Side-chain changes in an antibody against a phage glutaredoxin domain

A phenylalanine in a surface loop marks this site on a glutaredoxin domain-containing protein from an unclassified Caudoviricetes phage. The binder is an antibody Fv. All structures and effects here come from computer prediction, and real binding may differ.

Target sequence: MKALIYSKQLCNYCVKAKALLEERGVSFELVDCTFSTELTKEMMNRSGQKTFPQIFLDGVHIGGCDDLVALDQSGGLIAG

Starting design: VH: QVQLVQSGAEVKKPGASVKVSCKASGYTFTKYTMQWVRQAPGQGLEWMGEIRPRLDTAEYTENFKDRVTMTRDTSTSTVYMELSSLRSEDTAVYYCARPSSNLERDTIDFVWGQGTLVTVSS VL: DIQMTQSPSSLSASVGDRVTITCGASENIDNDLNWYQQKPGKAPKLLIYGASNLKDGVPSRFSGSGSGTDFTLTISSLQPEDFATYYCQNYLLGDFTFGQGTKVEIK

Modelled complex:
Amino acid sequence: MKALIYSKQLCNYCVKAKALLEERGVSFELVDCTFSTELTKEMMNRSGQKTFPQIFLDGVHIGGCDDLVALDQSGGLIAG
Amino acid sequence: QVQLVQSGAEVKKPGASVKVSCKASGYTFTKYTMQWVRQAPGQGLEWMGEIRPRLDTAEYTENFKDRVTMTRDTSTSTVYMELSSLRSEDTAVYYCARPSSNLERDTIDFVWGQGTLVTVSS
Amino acid sequence: DIQMTQSPSSLSASVGDRVTITCGASENIDNDLNWYQQKPGKAPKLLIYGASNLKDGVPSRFSGSGSGTDFTLTISSLQPEDFATYYCQNYLLGDFTFGQGTKVEIK
């Protein structure tokens, strides 16, 4: 299972989501959108959202931090 | 240490073009965007646009999109801003600036070039 | 475009004065706001990032506050080296816009 997380600076939910992925040993890539118009547009186009974080697992859009927490509570986060 | 060194001052006539360079050192050039900001004499700061050197892609404000082109040369770690169809109101100091963020430390930084004065006069 | 409006456009103050500069955004920008100091003939220098975070090496007499649309830069006790022009900058969602600046002059 491989995650991609669109993130920005000074984002508490971004920190929480990253920490959860680390705790579960899920491999992930951080995309820092803080000073990138292009990466921010990419995030909005792929997610349909304007908020951070936005999380993809194996290319599938899961949603934000709350959606990741919900998936974790159902046992859906698998190490690796 | 991160450093941005810009090309020297230029004097141009109306209708000409100018190409300002910004040579970066002390960091991985392709990892960060580069912004261009100008300041007319006695005026405030005006954001012009940004370039992403890894992708060679740029974003410009509406006011400049028809006249500005930003390019880069990864072999020399240099970005260029070219402004065409110059007018007297384009007289300004032009700055390159590299923003950075550290998501782990939750910090932001900005490194600025020394500025390049472009004077447009008949 | 998000407009950033600074107030006042200029002010005169003495060494030791408490100085307050405001920045209003035309839309909610959360905390995606920077403050810069610029002296004549020099590039801008980042002071405060993310509305309230002091950049390393910046004196603690500088502080930032606010969120949403209303932001404040405060200099608790003005020093001789603080006479400069100050700019706020929005960076929400890649919309980079500057306020028009506030010039702080010696009285």

Numbering is sequential along each chain, and binder residues are labelled VH or VL. Each round tests a change against the template, the best design so far.

1. Q: VH L103, in CDR-H3, rests against target K8, Q9, L30 and D32. Does L103I reduce affinity for the target? A: Yes, predicted affinity falls sharply, and the template stays. The variant has no reliable placement on the target. Isoleucine branches closer to the backbone, so it probably fits this patch poorly despite its similar size.

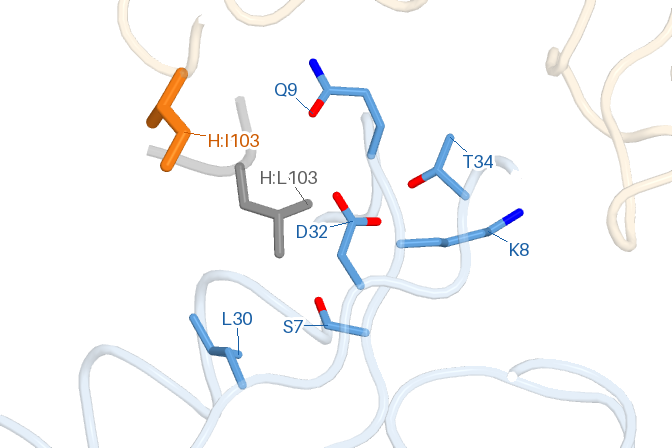
VH L103I overlaid on the earlier pose near target K8, Q9, L30 and D32, with the old side chain gray, the new one orange and target residues blue. In every panel, a dashed line is a polar contact in that particular model; the text counts only contacts that most of the models share.

2. Q: VH T107, in CDR-H3, hydrogen-bonds to target Q9 through its backbone. Is T107V a favourable change for binding? A: It is predicted to be neutral and is not kept. Valine retains the bond, which suggests that threonine's hydroxyl is dispensable.

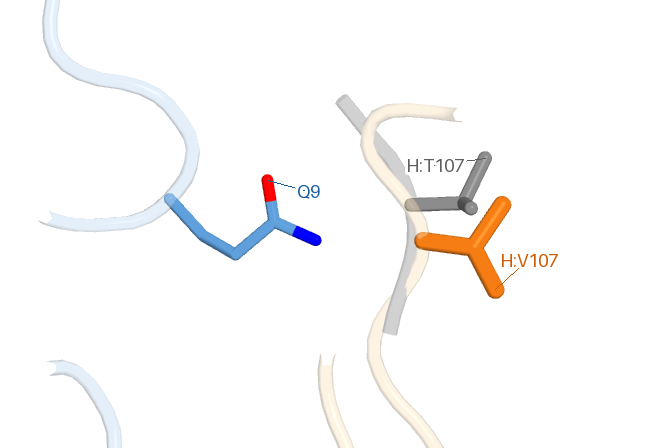
VH T107V beside target Q9.

3. Q: VL L93, in CDR-L3, lies against target T40, K50 and F52. Does L93P make the binder stickier? A: No, it is predicted to be less sticky, so leucine remains. Proline only grazes target C33, T34, T37 and T40. Its compact ring probably lacks the reach to cover target K50 and F52.

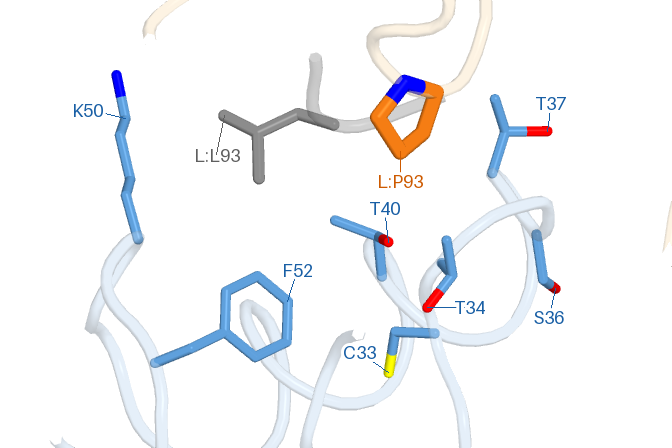
VL L93P near target T37, T40, K50 and F52.

4. Q: VL N31, in CDR-L1, just brushes target L10. Does N31S lower affinity? A: No, predicted affinity seems steady, and the template is unchanged. Serine makes no lasting contact, so the original touch probably contributes little.

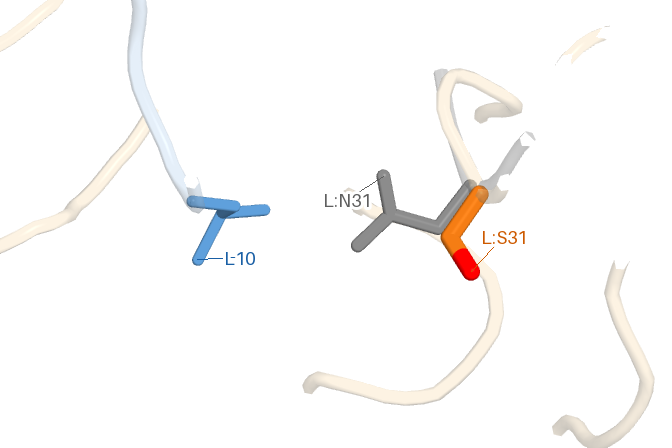
VL N31S near target L10.

5. Q: VH I108, in CDR-H3, contacts target Q9 and F35. Is I108V favourable for binding? A: Yes, it is predicted to be favourable and enters the template. Valine stays against target F35 but lets go of Q9, while VL Y91 loses target T34. These losses do not explain the gain, though a smaller hydrophobic side chain may ease crowding.

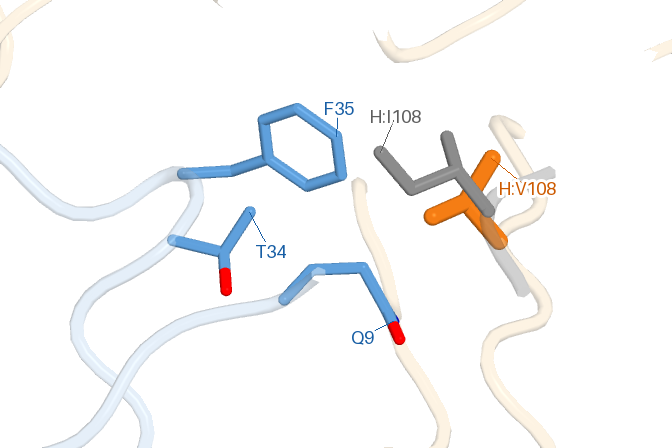
VH I108V with target Q9, T34 and F35.

6. Q: VH L55, in CDR-H2, has no consistent contact with the target. Does L55E make the binder stickier? A: No, it is predicted to be far less sticky and is dropped. Glutamate makes no lasting contact either. VL L93 gains target F52, but VH E50 loses its packing against target S36 and its bond to the E38 backbone, and VH E59 stops packing against target K41. Extra negative charge may unsettle a loop that faces acidic target residues.

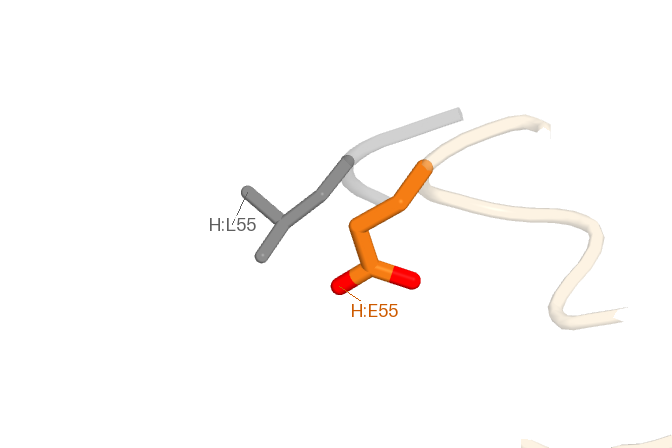
VH L55E, with no target residue near enough to draw.

7. Q: VL Y91, in CDR-L3, sits against target F35. Does Y91L reduce affinity? A: Yes, predicted affinity drops steeply, so tyrosine stays. No dependable bound arrangement emerges. Leucine is hydrophobic, but probably cannot replace the broad aromatic face that tyrosine offers the target's ring.

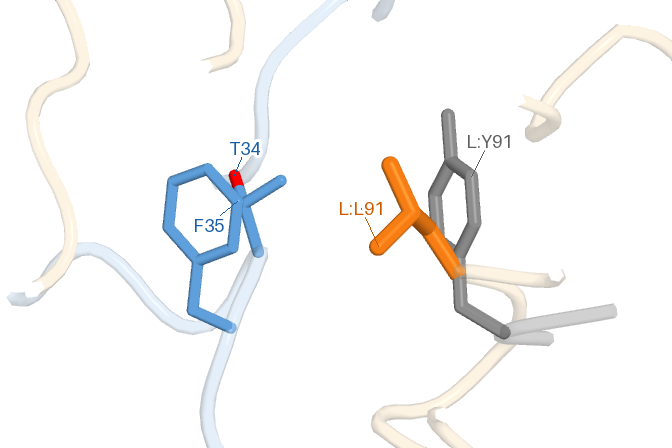
VL Y91L beside target T34 and F35.

8. Q: VH E50, in CDR-H2, packs against target S36 and T37 and hydrogen-bonds to S36 and the backbone of T37 and E38, close to E38's like charge. Is E50D favourable for binding? A: No, it is predicted to be very unfavourable and is set aside. Aspartate merely skims target T37, although VL Y91 regains target T34. With the same charge but one carbon fewer, it apparently cannot reach the backbone at the start of the target's helix.

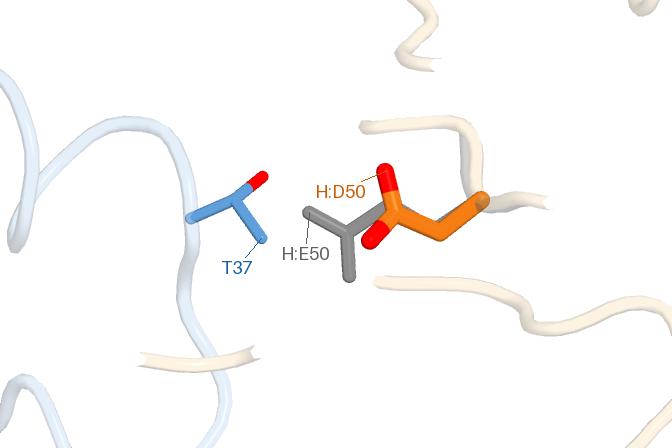
VH E50D near target T37, with the old binder overlaid on the new pose.

9. Q: VH F110, in CDR-H3, presses against target F35. Does F110Y make the binder stickier? A: No, it is expected to be much less sticky, and phenylalanine stays. Tyrosine still meets target F35. Elsewhere the binder gains contacts with target T34, T37 and F52, while VH E59 loses target E38. The contacts do not account for the drop, but burying the added hydroxyl may be costly.

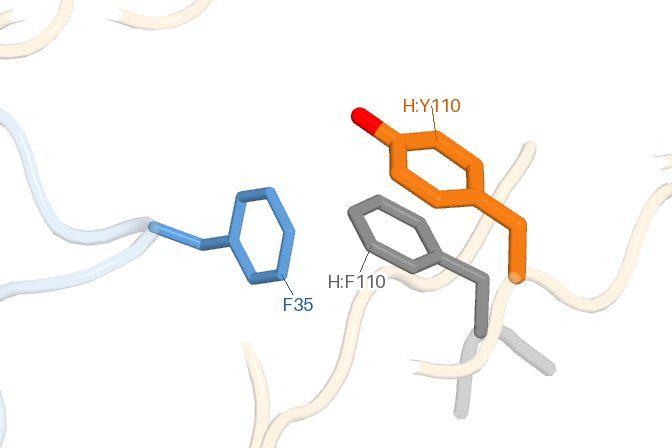
VH F110Y beside target F35.

10. Q: VL G94, in CDR-L3, makes a backbone hydrogen bond to target T37. Does G94H lower affinity? A: Yes, predicted affinity falls a long way, and glycine is retained. Histidine packs against target F35, S36, T37 and T40 and hydrogen-bonds to T40 and the backbone of C33 and S36. However, the original bond disappears, and VH E50 trades its packing on target S36 and T37 and its bond to the T37 backbone for one to that side chain. The added bulk probably disturbs a better fit.

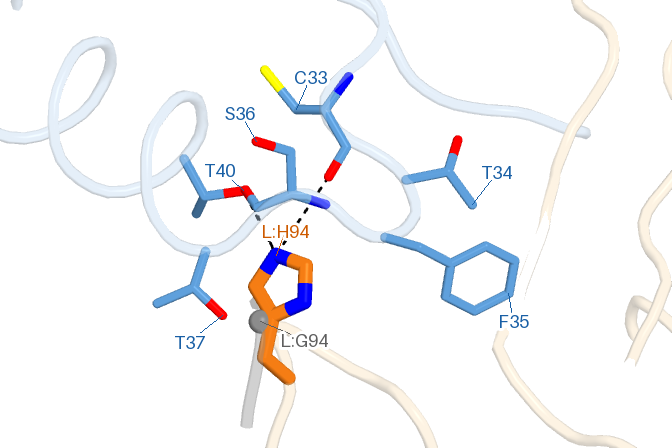
VL G94H among target C33, F35, S36, T37 and T40.

11. Q: VL N34, in CDR-L1, lightly touches target F35. Is N34V favourable for binding? A: No, it is predicted to be unfavourable and is not adopted. Valine has no stable target contact. The binder gains contacts with target T34, while VH E50 gains a bond to target T37 but loses some of its hold on S36, T37 and E38. Asparagine's polar amide may help shape the pocket around target F35.

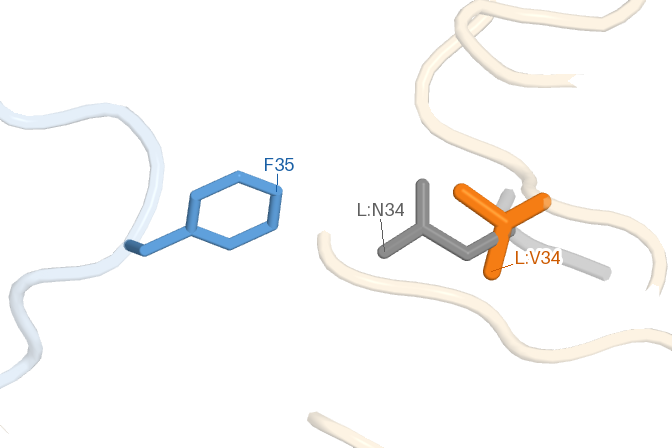
VL N34V near target F35.

12. Q: The template still has VL N34 at the edge of target F35. Does N34D make the binder stickier? A: No, it is predicted to be far less sticky, so asparagine stays. Aspartate keeps the same faint contact. Since the shape is so similar, the likely cost is a charge beside a hydrophobic pocket.

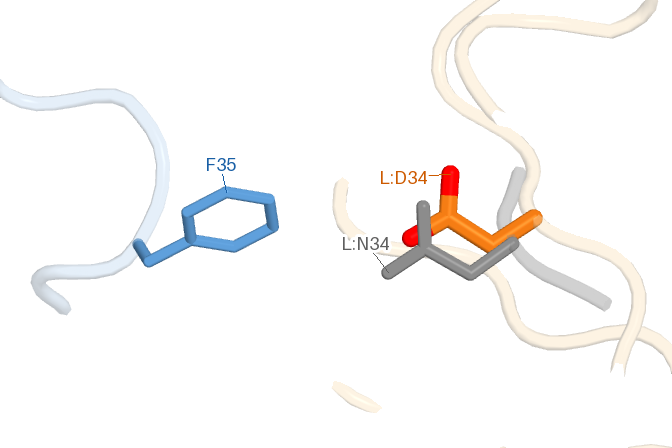
VL N34D near target F35.

13. Q: VH S101, in CDR-H3, nestles against target Q9 and F35 and hydrogen-bonds to D32. Does S101K reduce affinity? A: Yes, predicted affinity drops sharply, and serine remains. The variant cannot be placed with confidence. Lysine could in principle pair with target D32, but is probably too long for this space.

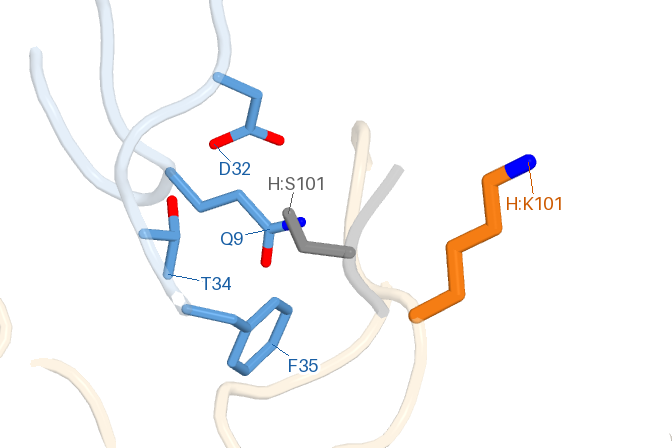
VH S101K with target Q9, D32, T34 and F35.

14. Q: VH R52, in CDR-H2, lies along target E38 and L39 and forms salt bridges with E38 and E42. Is R52Q favourable for binding? A: No, it is predicted to be unfavourable and is discarded. Glutamine only packs against target E38, a contact that VH E59 loses, while VL Y49 gains target L10. Losing the positive charge opposite two glutamates is the likely cause.

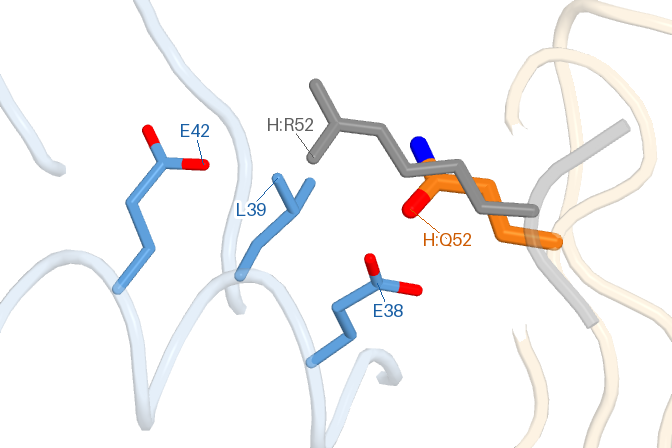
VH R52Q facing target E38, L39 and E42.

15. Q: VH P99, in CDR-H3, leans on target F35. Does P99M make the binder stickier? A: Yes, it is predicted to be stickier and joins the template. Methionine only grazes target F35, but VH W47 now meets target T37 and VH S101 hydrogen-bonds to target T34, while VL N53 loses target L10. The benefit may be indirect, with the loop settling differently once proline's constraint is gone.

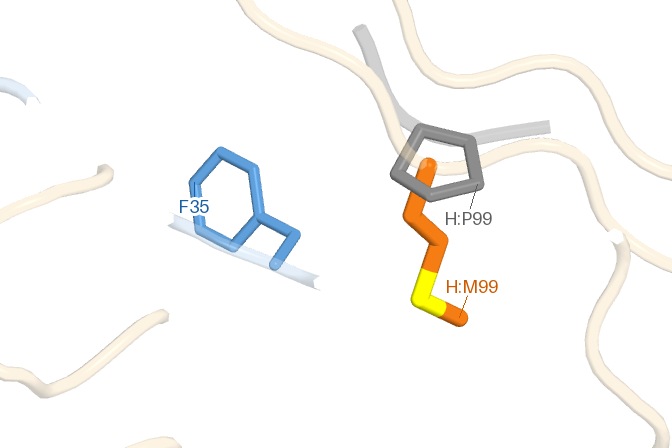
VH P99M beside target F35.

16. Q: VL N31, in CDR-L1, now has no persistent target contact. Does N31D lower affinity? A: No, predicted affinity holds about level, and the change is not kept. Aspartate also stays clear of the target. As with serine, the result suggests a tolerant, peripheral position.

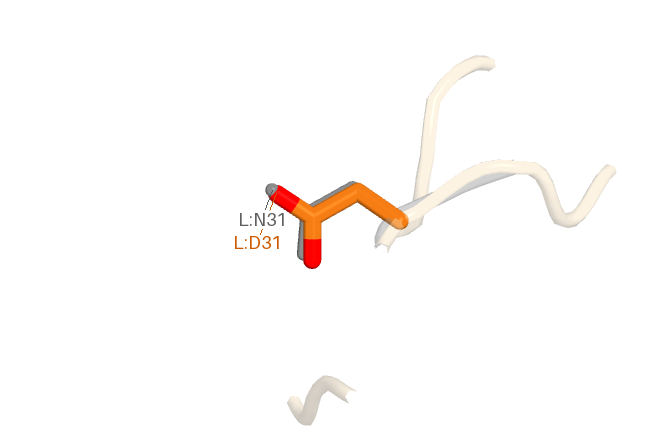
VL N31D, with no target residue close enough to show.

17. Q: VL N34 still just reaches target F35. Is N34R favourable for binding? A: No, it is predicted to be highly unfavourable, and the template stands. No trustworthy pose is found. Together with valine and aspartate, arginine suggests that this position needs a compact side chain that is polar but uncharged.

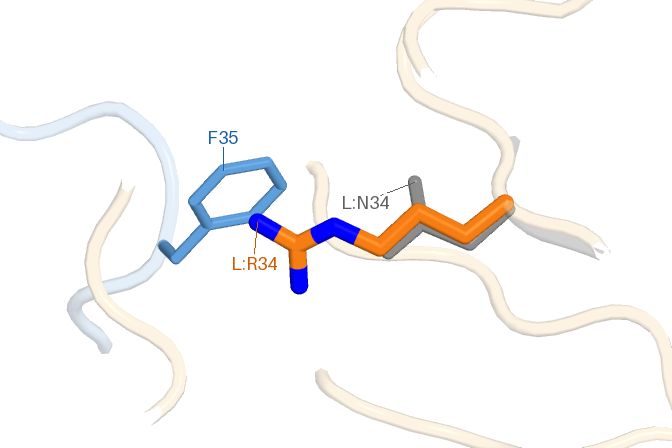
VL N34R overlaid on the earlier pose near target F35.

18. Q: VH T33, in CDR-H1, makes slight contact with target S36. Does T33Y make the binder stickier? A: No, it is predicted to be about equally sticky, so threonine stays. Tyrosine packs against target S36, E38 and L39 and hydrogen-bonds to E38. Meanwhile VH R52 loses target L39 and its salt bridge to E42, and VH W47 loses target T37. The gains and losses plausibly cancel.

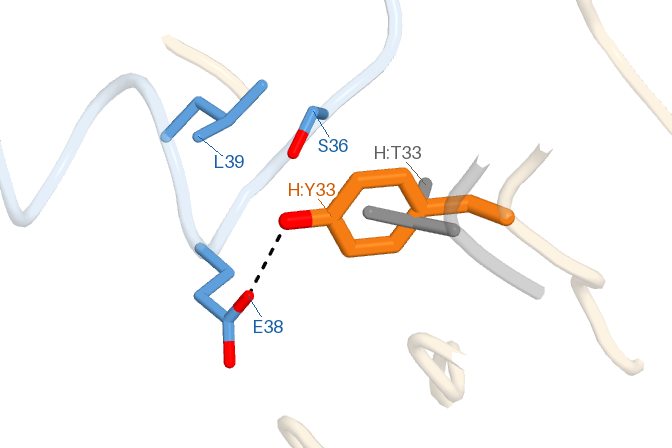
VH T33Y with target S36, E38 and L39.

The best design carries VH I108V and VH P99M. It has a confidently modelled interface and is predicted to bind far better than the starting design.

Final design: VH: QVQLVQSGAEVKKPGASVKVSCKASGYTFTKYTMQWVRQAPGQGLEWMGEIRPRLDTAEYTENFKDRVTMTRDTSTSTVYMELSSLRSEDTAVYYCARMSSNLERDTVDFVWGQGTLVTVSS VL: DIQMTQSPSSLSASVGDRVTITCGASENIDNDLNWYQQKPGKAPKLLIYGASNLKDGVPSRFSGSGSGTDFTLTISSLQPEDFATYYCQNYLLGDFTFGQGTKVEIK

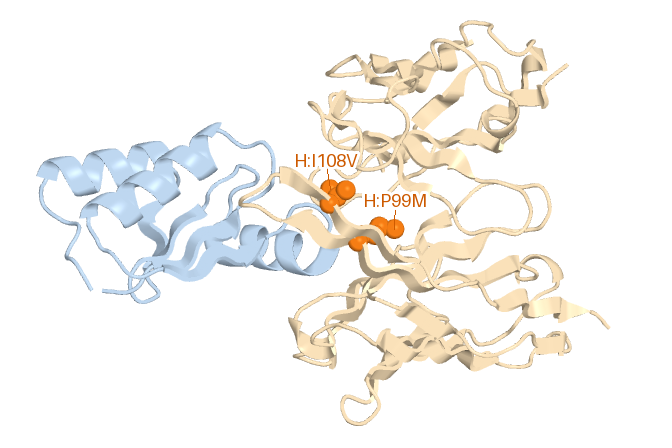
The final complex, with the target pale blue, the binder pale orange and side chains that differ from the start as orange spheres.

The predictions favour enclosing target F35 with aromatic VL Y91, VL F96 and VH F110, alongside the smaller hydrophobic VH V108, with methionine preferred to proline at VH 99. At the target's helix, they favour a full-length glutamate at VH 50 for backbone hydrogen bonds and arginine at VH 52 for target E38 and E42. Leucine suits both VH 103, near target K8 and L30, and VL 93, near target T40 and K50.

They also favour keeping VH S101 and VL G94 small and VL N34 a neutral amide. Changes to avoid include charge at VL 34, glutamate at VH 55, a hydroxyl on VH F110 and bulk in tight spaces, even when it adds contacts.